A binder for this site has to cover aromatic and aliphatic side chains spread over several helices and loops, while also accommodating the charged residues among them. The target is an RNA polymerase sigma factor 70 region 4 type 2 domain-containing protein from a Bdellovibrionales bacterium.

Target sequence: MNDEARVRSLALFFFFAALDERFAQAAAIKALRKCQQRIKRASLPDEKWPSVIVHVTNTFFNKLRQSKRRPAAISYEAGWLIPEGVDLGPWMEFQKEADLEEFLAVLWSRVLGISDEGISEGLGVTVGTVRHRLGRGLHILGAVRRGDRRR

The starting design, a 69-residue minibinder: MTEKEILKLFKKILKEFLEQLENAGGPYFGSGSDSEDEEDFKEFMIDVLEKSLERLDKKIEKIEEEEEQ

The predicted pose of the binder on its target:
Amino acid sequence: MNDEARVRSLALFFFFAALDERFAQAAAIKALRKCQQRIKRASLPDEKWPSVIVHVTNTFFNKLRQSKRRPAAISYEAGWLIPEGVDLGPWMEFQKEADLEEFLAVLWSRVLGISDEGISEGLGVTVGTVRHRLGRGLHILGAVRRGDRRR
Amino acid sequence: MTEKEILKLFKKILKEFLEQLENAGGPYFGSGSDSEDEEDFKEFMIDVLEKSLERLDKKIEKIEEEEEQ
């Protein structure tokens, strides 16, 4: 996979994190540069790209969680990528109900297609932990979408 | 990059992902996953992608109309 394809994958990832194309484009470029720097500095083979992506994006969002510069909640009236007639309430509730680790696990696995092993390596946690977070994240999204209330 | 160039980039990105989701043969969900949750996620993503592509087309068209004036 070349750098152009990698930046497009990162843009897709950041788009679903914030549903904002301008943020996603800027974040993808920054994340790609950090991934390239990490790979070059440690002379990592191409097969390490998935785990490096997980590491860099995880660091990005933990840093963002600590700041007040989090992406704004989706605004129906703002006219971003949110089409009329699409009910994004469940996605917004999913982001609120899932913790960051569960949310990101869904994106890494289902949007980027990164294996449980690649996520585990990038985070420094066990594969079992990754599978648990992913399973909980998908369950939360499904329950919220169907209107099941969580206490 | 101009606003139009960013919109065209995301149109390409979203279209490629939509095709990937529509062509995926098997689930990547964990063992014991509720199949209802898996289908809800996939259905939600496809719907968001299709609607987002329609909106991107309208935004691009509006910009091109303004450029012709």
């Amino acid at each position: 996979m070349n750098d152009e394809a990698r930046v497009r994958s990162l843009a897709l990832f950041f788009f679903f994190a914030a549903l904002d194309e301008r943020f996603a484009q800027a974040a993808a470029i920054k994340a790609l540069r950090k991934c390239q720097q990490r790979i070059k500095r440690a002379s990592l083979p191409d097969e390490k790209w998935p785990s490096v992506i997980v590491h860099v994006t995880n660091t990005f969002f933990n840093k963002l969680r600590q700041s007040k510069r989090r992406p704004a909640a989706i605004s129906y009236e703002a006219g971003w990528l949110i089409p009329e007639g699409v009910d994004l309430g469940p996605w917004m509730e999913f982001q609120k109900e899932a913790d960051l680790e569960e949310f990101l696990a869904v994106l890494w696995s289902r949007v980027l297609g990164i294996s449980d092993e690649g996520i585990s390596e990038g985070l420094g946690v066990t594969v079992g932990t990754v599978r648990h977070r992913l399973g909980r994240g998908l369950h939360i999204l499904g329950a919220v979408r169907r209107g099941d209330r969580r206490r | 990059m101009t606003e139009k160039e960013i919109l065209k980039l995301f149109k390409k990105i979203l279209k490629e992902f939509l095709e990937q989701l529509e062509n995926a043969g098997g689930p990547y969900f964990g063992s014991g996953s509720d199949s209802e949750d898996e289908e809800d996620f996939k259905e939600f993503m496809i719907d968001v992608l299709e609607k987002s592509l329609e909106r991107l087309d309208k935004k691009i068209e509006k910009i091109e109309e303004e450029e012709e004036q």

The structures here are computed, so every effect on binding is a prediction rather than a measurement. Each step edits the binder and is compared with the working design, the best one up to that point.

The first step puts glutamate in place of Lys12, in the binder's first helix. The starting design has no dependable placement on the target, so the lysine's contacts are unknown. The edit is predicted to strengthen binding and is kept. Glu12 just reaches the target's Arg8, and the charge reversal probably turns repulsion into attraction.

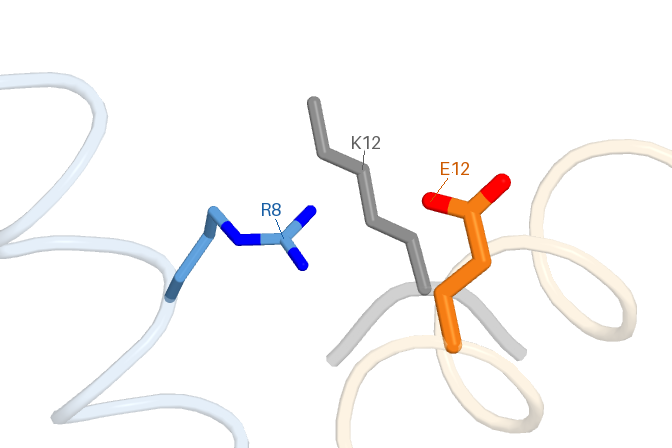
Glutamate in place of Lys12 near the target's Arg8, with the old side chain gray, the new one orange and target residues blue. Only one of the repeated predictions is pictured each time, with dashes for its possible hydrogen bonds; the text follows the consensus of the predictions, so the two can differ.

Three edits follow in the second helix: tyrosine in place of Phe41, phenylalanine in place of Met45 and alanine in place of Lys51. On the target, Phe41 touches Val106, Arg110, Leu138 and Leu141, Met45 touches Phe16 and Trp91, and Lys51 hydrogen-bonds to the backbone of Asp87. Together they are predicted to boost binding, and all three carry forward. Phe45 keeps the methionine's partners and adds the target's Val111 and Leu141, while Tyr41 retains only Leu138 and Ala51 grazes Leu88. Fuller hydrophobic packing at position 45 may explain the gain, but no edit is isolated.

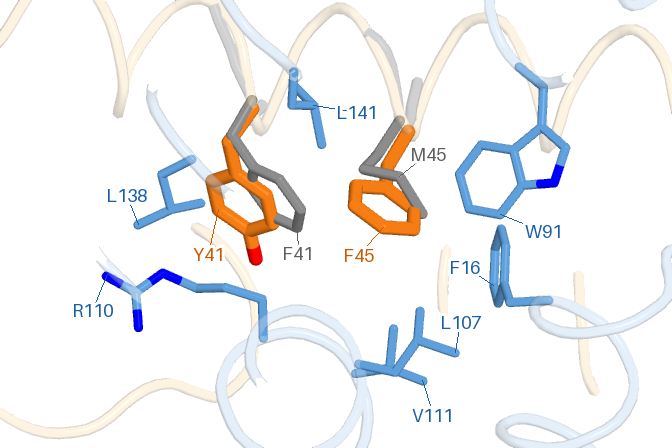
Phenylalanine in place of Met45 and tyrosine in place of Phe41, with target residues including Phe16, Trp91, Val111, Leu138 and Leu141.

Next comes serine in place of Phe45, whose ring sits among the target's Phe16, Trp91, Val111 and Leu141. Binding is predicted to weaken greatly, so phenylalanine stays. Serine makes no lasting contact, although the binder's Tyr41 picks up the target's Val106. A small polar side chain likely leaves this hydrophobic space unfilled.

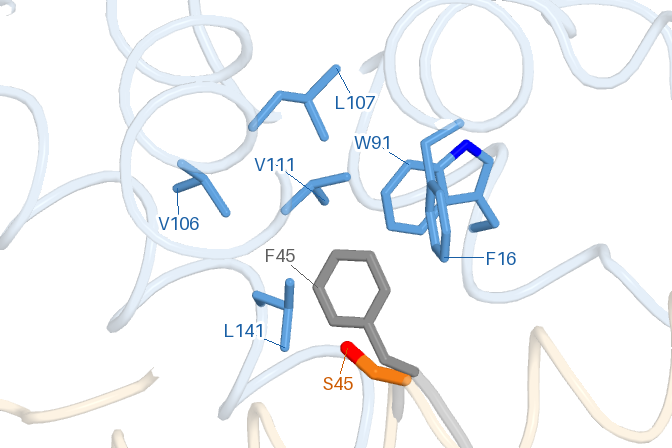
Serine in place of Phe45, amid target residues including Phe16, Trp91, Val111 and Leu141.

Another step combines lysine in place of Glu12, phenylalanine in place of Tyr41 and arginine in place of Lys42. In the working design, Glu12 forms a salt bridge with the target's Arg8, Tyr41 rests against the target's Leu138, and Lys42 has no consistent partner. The combination is predicted to be strongly deleterious and is dropped. The binder can no longer be placed reliably. Losing the salt bridge is a plausible cause, though this step cannot separate the three edits.

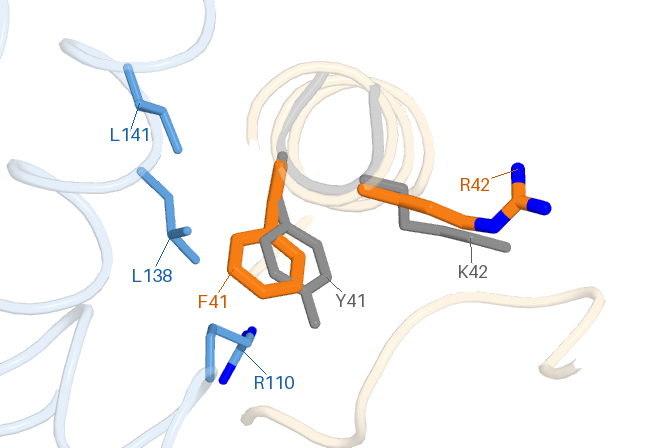
Phenylalanine in place of Tyr41 and arginine in place of Lys42, with the target's Arg110, Leu138 and Leu141.

Tyrosine in place of Phe10 adds a hydroxyl to a first-helix ring that lies against the target's Ala11, Phe15, Glu21, Ala24 and Gln25. This is predicted to diminish binding sharply, and Phe10 remains. The variant has no dependable bound arrangement. The pocket may lack room for the hydroxyl, or may bury it without a hydrogen-bond partner.

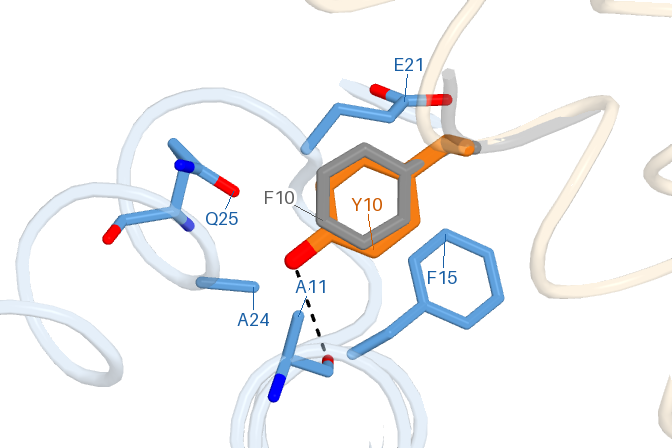
Tyrosine in place of Phe10, with the target's Ala11, Phe15, Glu21, Ala24 and Gln25.

Tryptophan in place of Phe10 brings a larger ring to the same pocket. It is predicted to weaken binding, though less than tyrosine, and is not kept. Trp10 preserves most of the contacts but loses the target's Gln25. Elsewhere, the binder's Ile6, Val48 and Arg55 lose contacts with the target's Glu21, Trp91 and Leu19 respectively, while its Asp37 gains a hydrogen bond to the target's His139. The extra bulk seems to shift the whole binder.

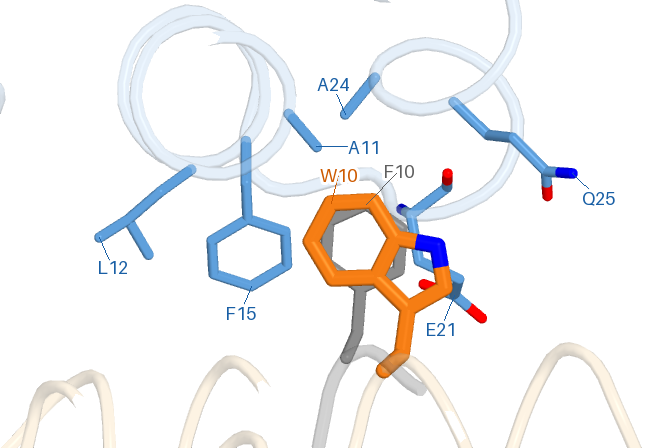
Tryptophan in place of Phe10, with target residues including Ala11, Phe15, Glu21, Ala24 and Gln25.

The next step puts glutamate in place of Ile13, tryptophan in place of Leu14 and leucine in place of Phe45. On the target, Ile13 touches Arg8 and Leu12, Leu14 touches Phe15, and Phe45 occupies the cluster around Trp91. The set is predicted to weaken binding severely and is discarded. With no trustworthy complex to inspect, the cause is uncertain: a charge beside the target's Leu12, crowding at position 14 and the lost ring at 45 could each contribute.

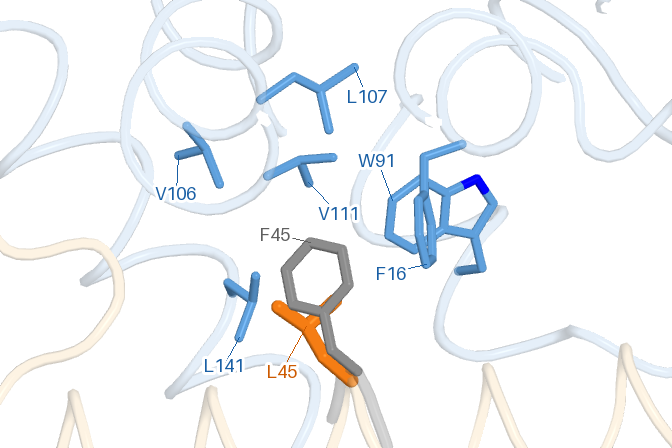
Leucine in place of Phe45, overlaid on the working design's pose, with target residues including Phe16, Trp91, Val111 and Leu141.

Lysine in place of Tyr41 exchanges the ring that contacts the target's Leu138 for a flexible, charged chain. The edit is predicted to be highly deleterious, and Tyr41 is retained. The binder's position becomes uncertain. Lysine probably covers the leucine poorly, and it may also be repelled by the target's nearby Arg110.

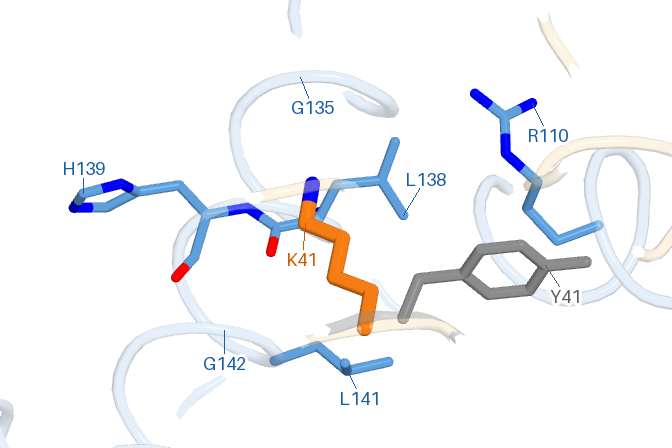
Lysine in place of Tyr41, overlaid on the working design's pose, with target residues including Arg110, Leu138 and Leu141.

Lysine in place of Glu12 now comes alone, at the position paired with the target's Arg8. Binding is predicted to diminish greatly, so glutamate stays. Like the other designs with Lys12, this one has no reliable placement, which supports the inference that charge matching with Arg8 matters. This edit could account for the earlier loss when positions 41 and 42 changed with it, although their own effects remain unknown.

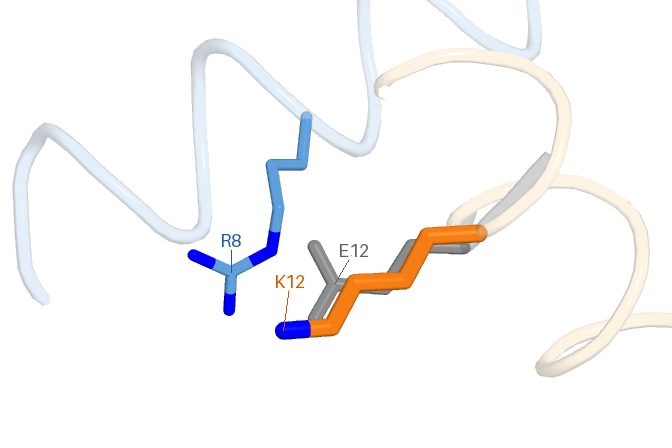
Lysine in place of Glu12, beside the target's Arg8.

Tyrosine in place of Phe44 alters a second-helix ring that meets the target's Pro90, Trp91, Leu141 and Arg145. It is predicted to weaken binding by a large margin and is set aside. Tyr44 keeps those contacts and even hydrogen-bonds to the backbone of Trp91. However, the binder's Val48 leaves that tryptophan, and its Arg55 loses a hydrogen bond to the backbone of the target's Leu19. Accommodating the hydroxyl may unseat the helix farther along.

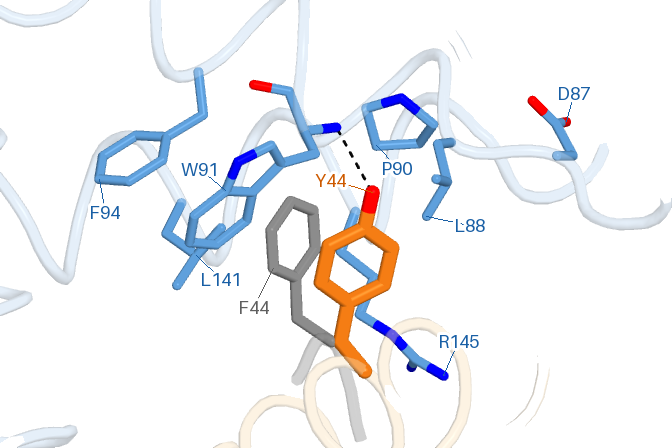
Tyrosine in place of Phe44, with target residues including Pro90, Trp91, Phe94, Leu141 and Arg145.

Leucine in place of Phe10, glutamine in place of Ile13 and arginine in place of Leu56 arrive together. On the target, Phe10 fills the pocket by Phe15, Ile13 meets Arg8 and Leu12, and Leu56 touches Glu21. The step is predicted to be very deleterious, and none of it is kept. No clear binding mode emerges. Reduced hydrophobic packing by the first helix is a likely contributor, but the individual effects are unresolved.

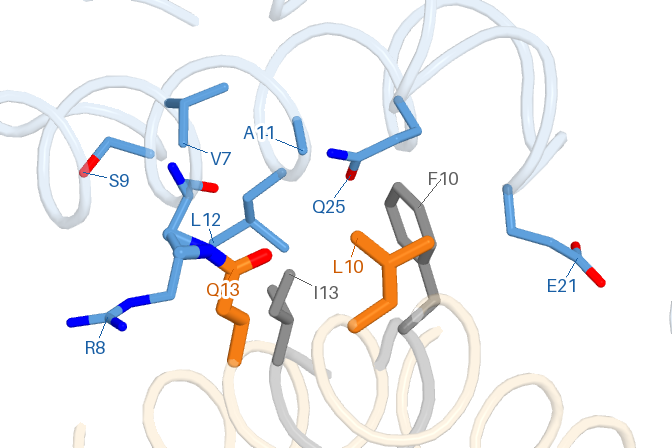
Leucine in place of Phe10 and glutamine in place of Ile13, with target residues including Arg8, Ala11, Leu12, Glu21 and Gln25.

Leucine in place of Arg55 changes a second-helix residue that forms a salt bridge with the target's Glu21, hydrogen-bonds to its Leu19 backbone and touches its Val86. The edit is predicted to boost binding greatly and joins the working design. Leu55 lies against the target's Trp80 and Pro83. The binder's Phe44, Ala51 and Lys58 gain packing with the target's Val144, Leu88 and Pro83 respectively, while its Leu56 parts from Glu21. Nonpolar contact with this target loop appears to be worth more than the arginine's polar bonds, which must compete with water.

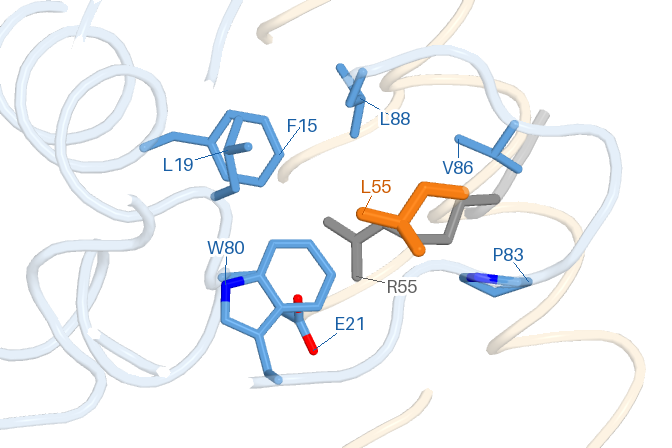
Leucine in place of Arg55, with target residues including Leu19, Glu21, Trp80, Pro83 and Val86.

The following step puts alanine in place of Asp40, threonine in place of Leu49 and lysine in place of Glu50. Asp40 only brushes the target's Arg145, Leu49 contacts the target's Phe16, and Glu50 has no regular partner. The trio is predicted to be beneficial and carries forward. Ala40 settles against Arg145, Thr49 just skims Phe16, and Lys50 stays free of the target. The binder's Leu14 and Leu55 gain the target's Phe16 and Leu88 respectively, while Phe44 and Phe45 lose the target's Val144 and Phe16. These mixed changes offer no clear explanation.

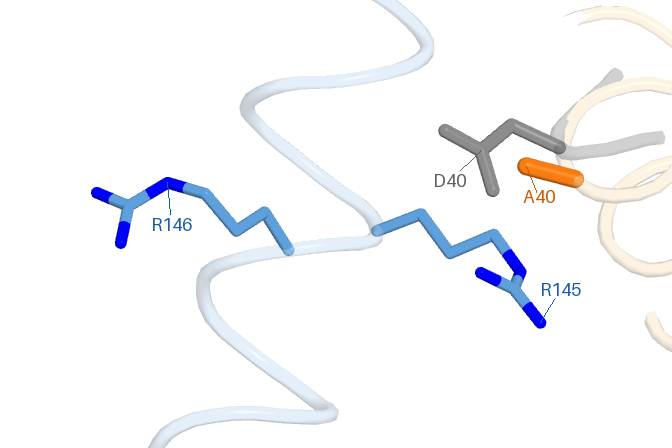
Alanine in place of Asp40, with the target's Arg145 and Arg146.

Isoleucine in place of Leu56 moves the branch point of a side chain now resting on the target's Phe15. The swap is predicted to be neutral, so leucine stays. Ile56 makes the same contact, suggesting that either shape serves here.

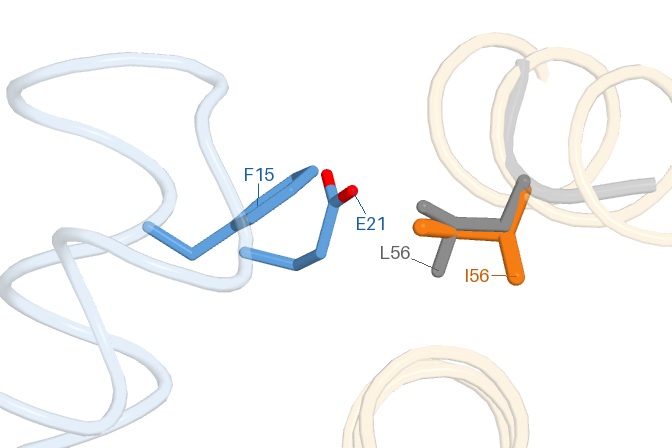
Isoleucine in place of Leu56, with the target's Phe15 and Glu21.

Then come leucine in place of Ile13, lysine in place of Glu54 and isoleucine in place of Lys58. On the target, Ile13 touches Arg8 and Leu12, Glu54 grazes Gly85 and Val86, and Lys58 meets Pro83 and Val86. Predicted binding is about the same, and the working design stands. Lys54 packs more closely and hydrogen-bonds to the backbone of the target's Gly85, while Leu13 keeps only Arg8 and Ile58 only Pro83. The binder's Leu14 gains the target's Leu12, but its Glu43 and Leu55 lose the target's Arg145 and Leu88. Gains and losses may cancel.

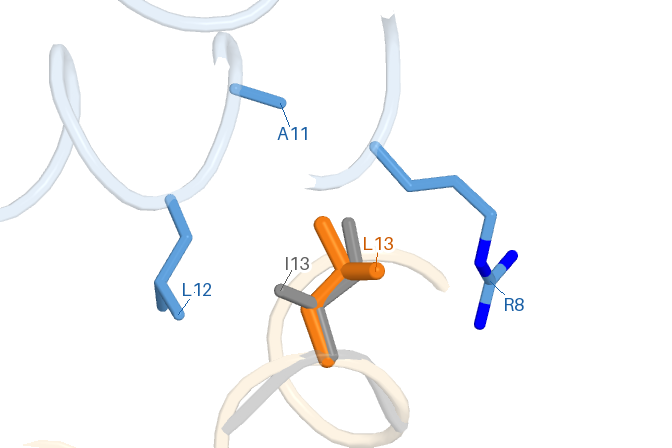
Leucine in place of Ile13, with the target's Arg8, Ala11 and Leu12.

Glutamate in place of Asp37 lengthens a second-helix side chain with no persistent target contact. It is predicted to be neutral and is not adopted. Glu37 finds no partner either, and keeping the same charge probably leaves little to change.

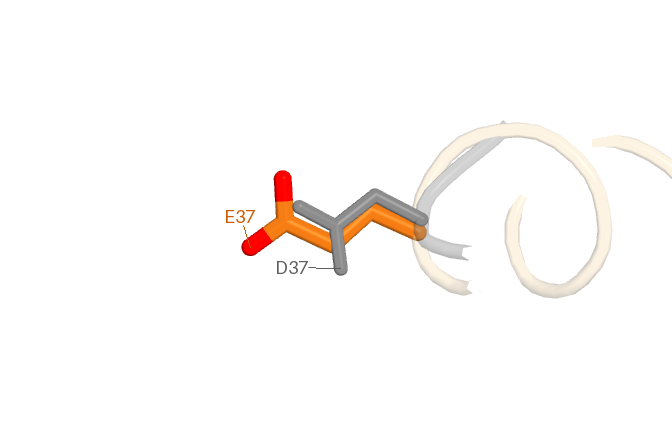
Glutamate in place of Asp37, with no target residue close enough to draw.

Alanine in place of Asn23 edits a first-helix position that does not steadily engage the target. Binding is predicted to be essentially unchanged, so Asn23 remains. Ala23 is likewise unengaged, and although the binder's Tyr28 loses contact with the target's Arg110, this appears to cost little.

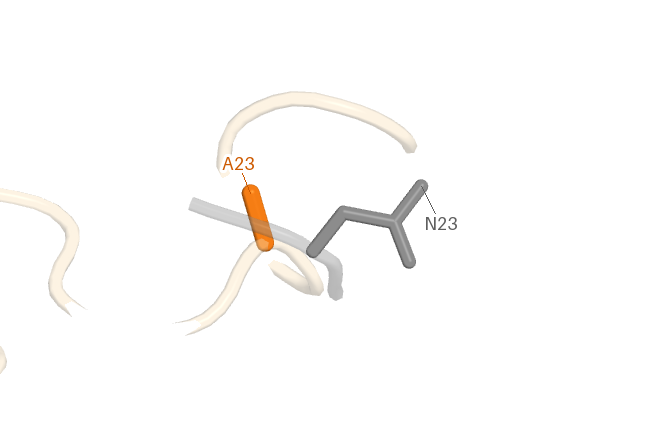
Alanine in place of Asn23, with no target residue near enough to be shown.

The best design overall carries Glu12, Ala40, Tyr41, Phe45, Thr49, Lys50, Ala51 and Leu55. It has a confidently modelled interface and is predicted to bind far more strongly than the starting design.

Its sequence: MTEKEILKLFKEILKEFLEQLENAGGPYFGSGSDSEDEEAYKEFFIDVTKASLELLDKKIEKIEEEEEQ

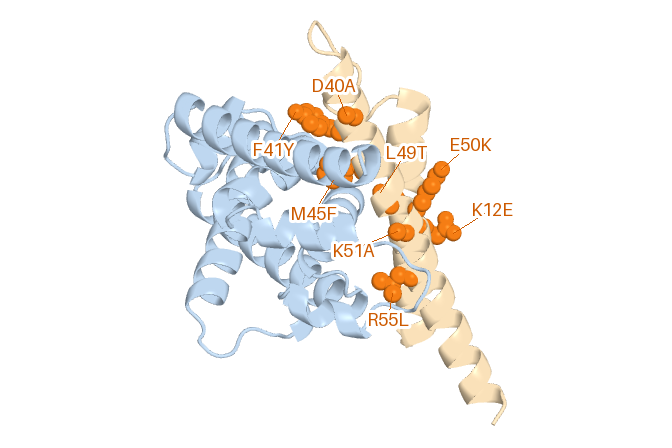
The whole final complex, with the target pale blue, the binder pale orange and side chains that differ from the start as orange spheres.

The predictions favor a binder that presents closely fitted aromatic rings from two helices. Phenylalanine suits binder position 10, by the target's Ala11, Phe15 and Ala24, and positions 44 and 45, against the target's Trp91 and Leu141. Position 41 favors a ring over lysine beside the target's Leu138, and position 55 favors leucine over arginine, facing the target's loop around Pro83. Position 56 accepts leucine or isoleucine, and position 13 appears to as well, though that swap comes only alongside other edits.

Around this core, the best-supported charge preference is glutamate at binder position 12, near the target's Arg8. The final model also pairs the binder's Glu16, Glu38, Glu43 and Lys59 with the target's Arg8, Arg110, Arg145 and Glu21 respectively, though no step edits those binder residues. The predictions argue against lysine at 12 or 41, tyrosine at 10 or 44, tryptophan at 10 and serine at 45. They also suggest that a hydrogen bond is a poor trade here when it comes at the cost of hydrophobic packing.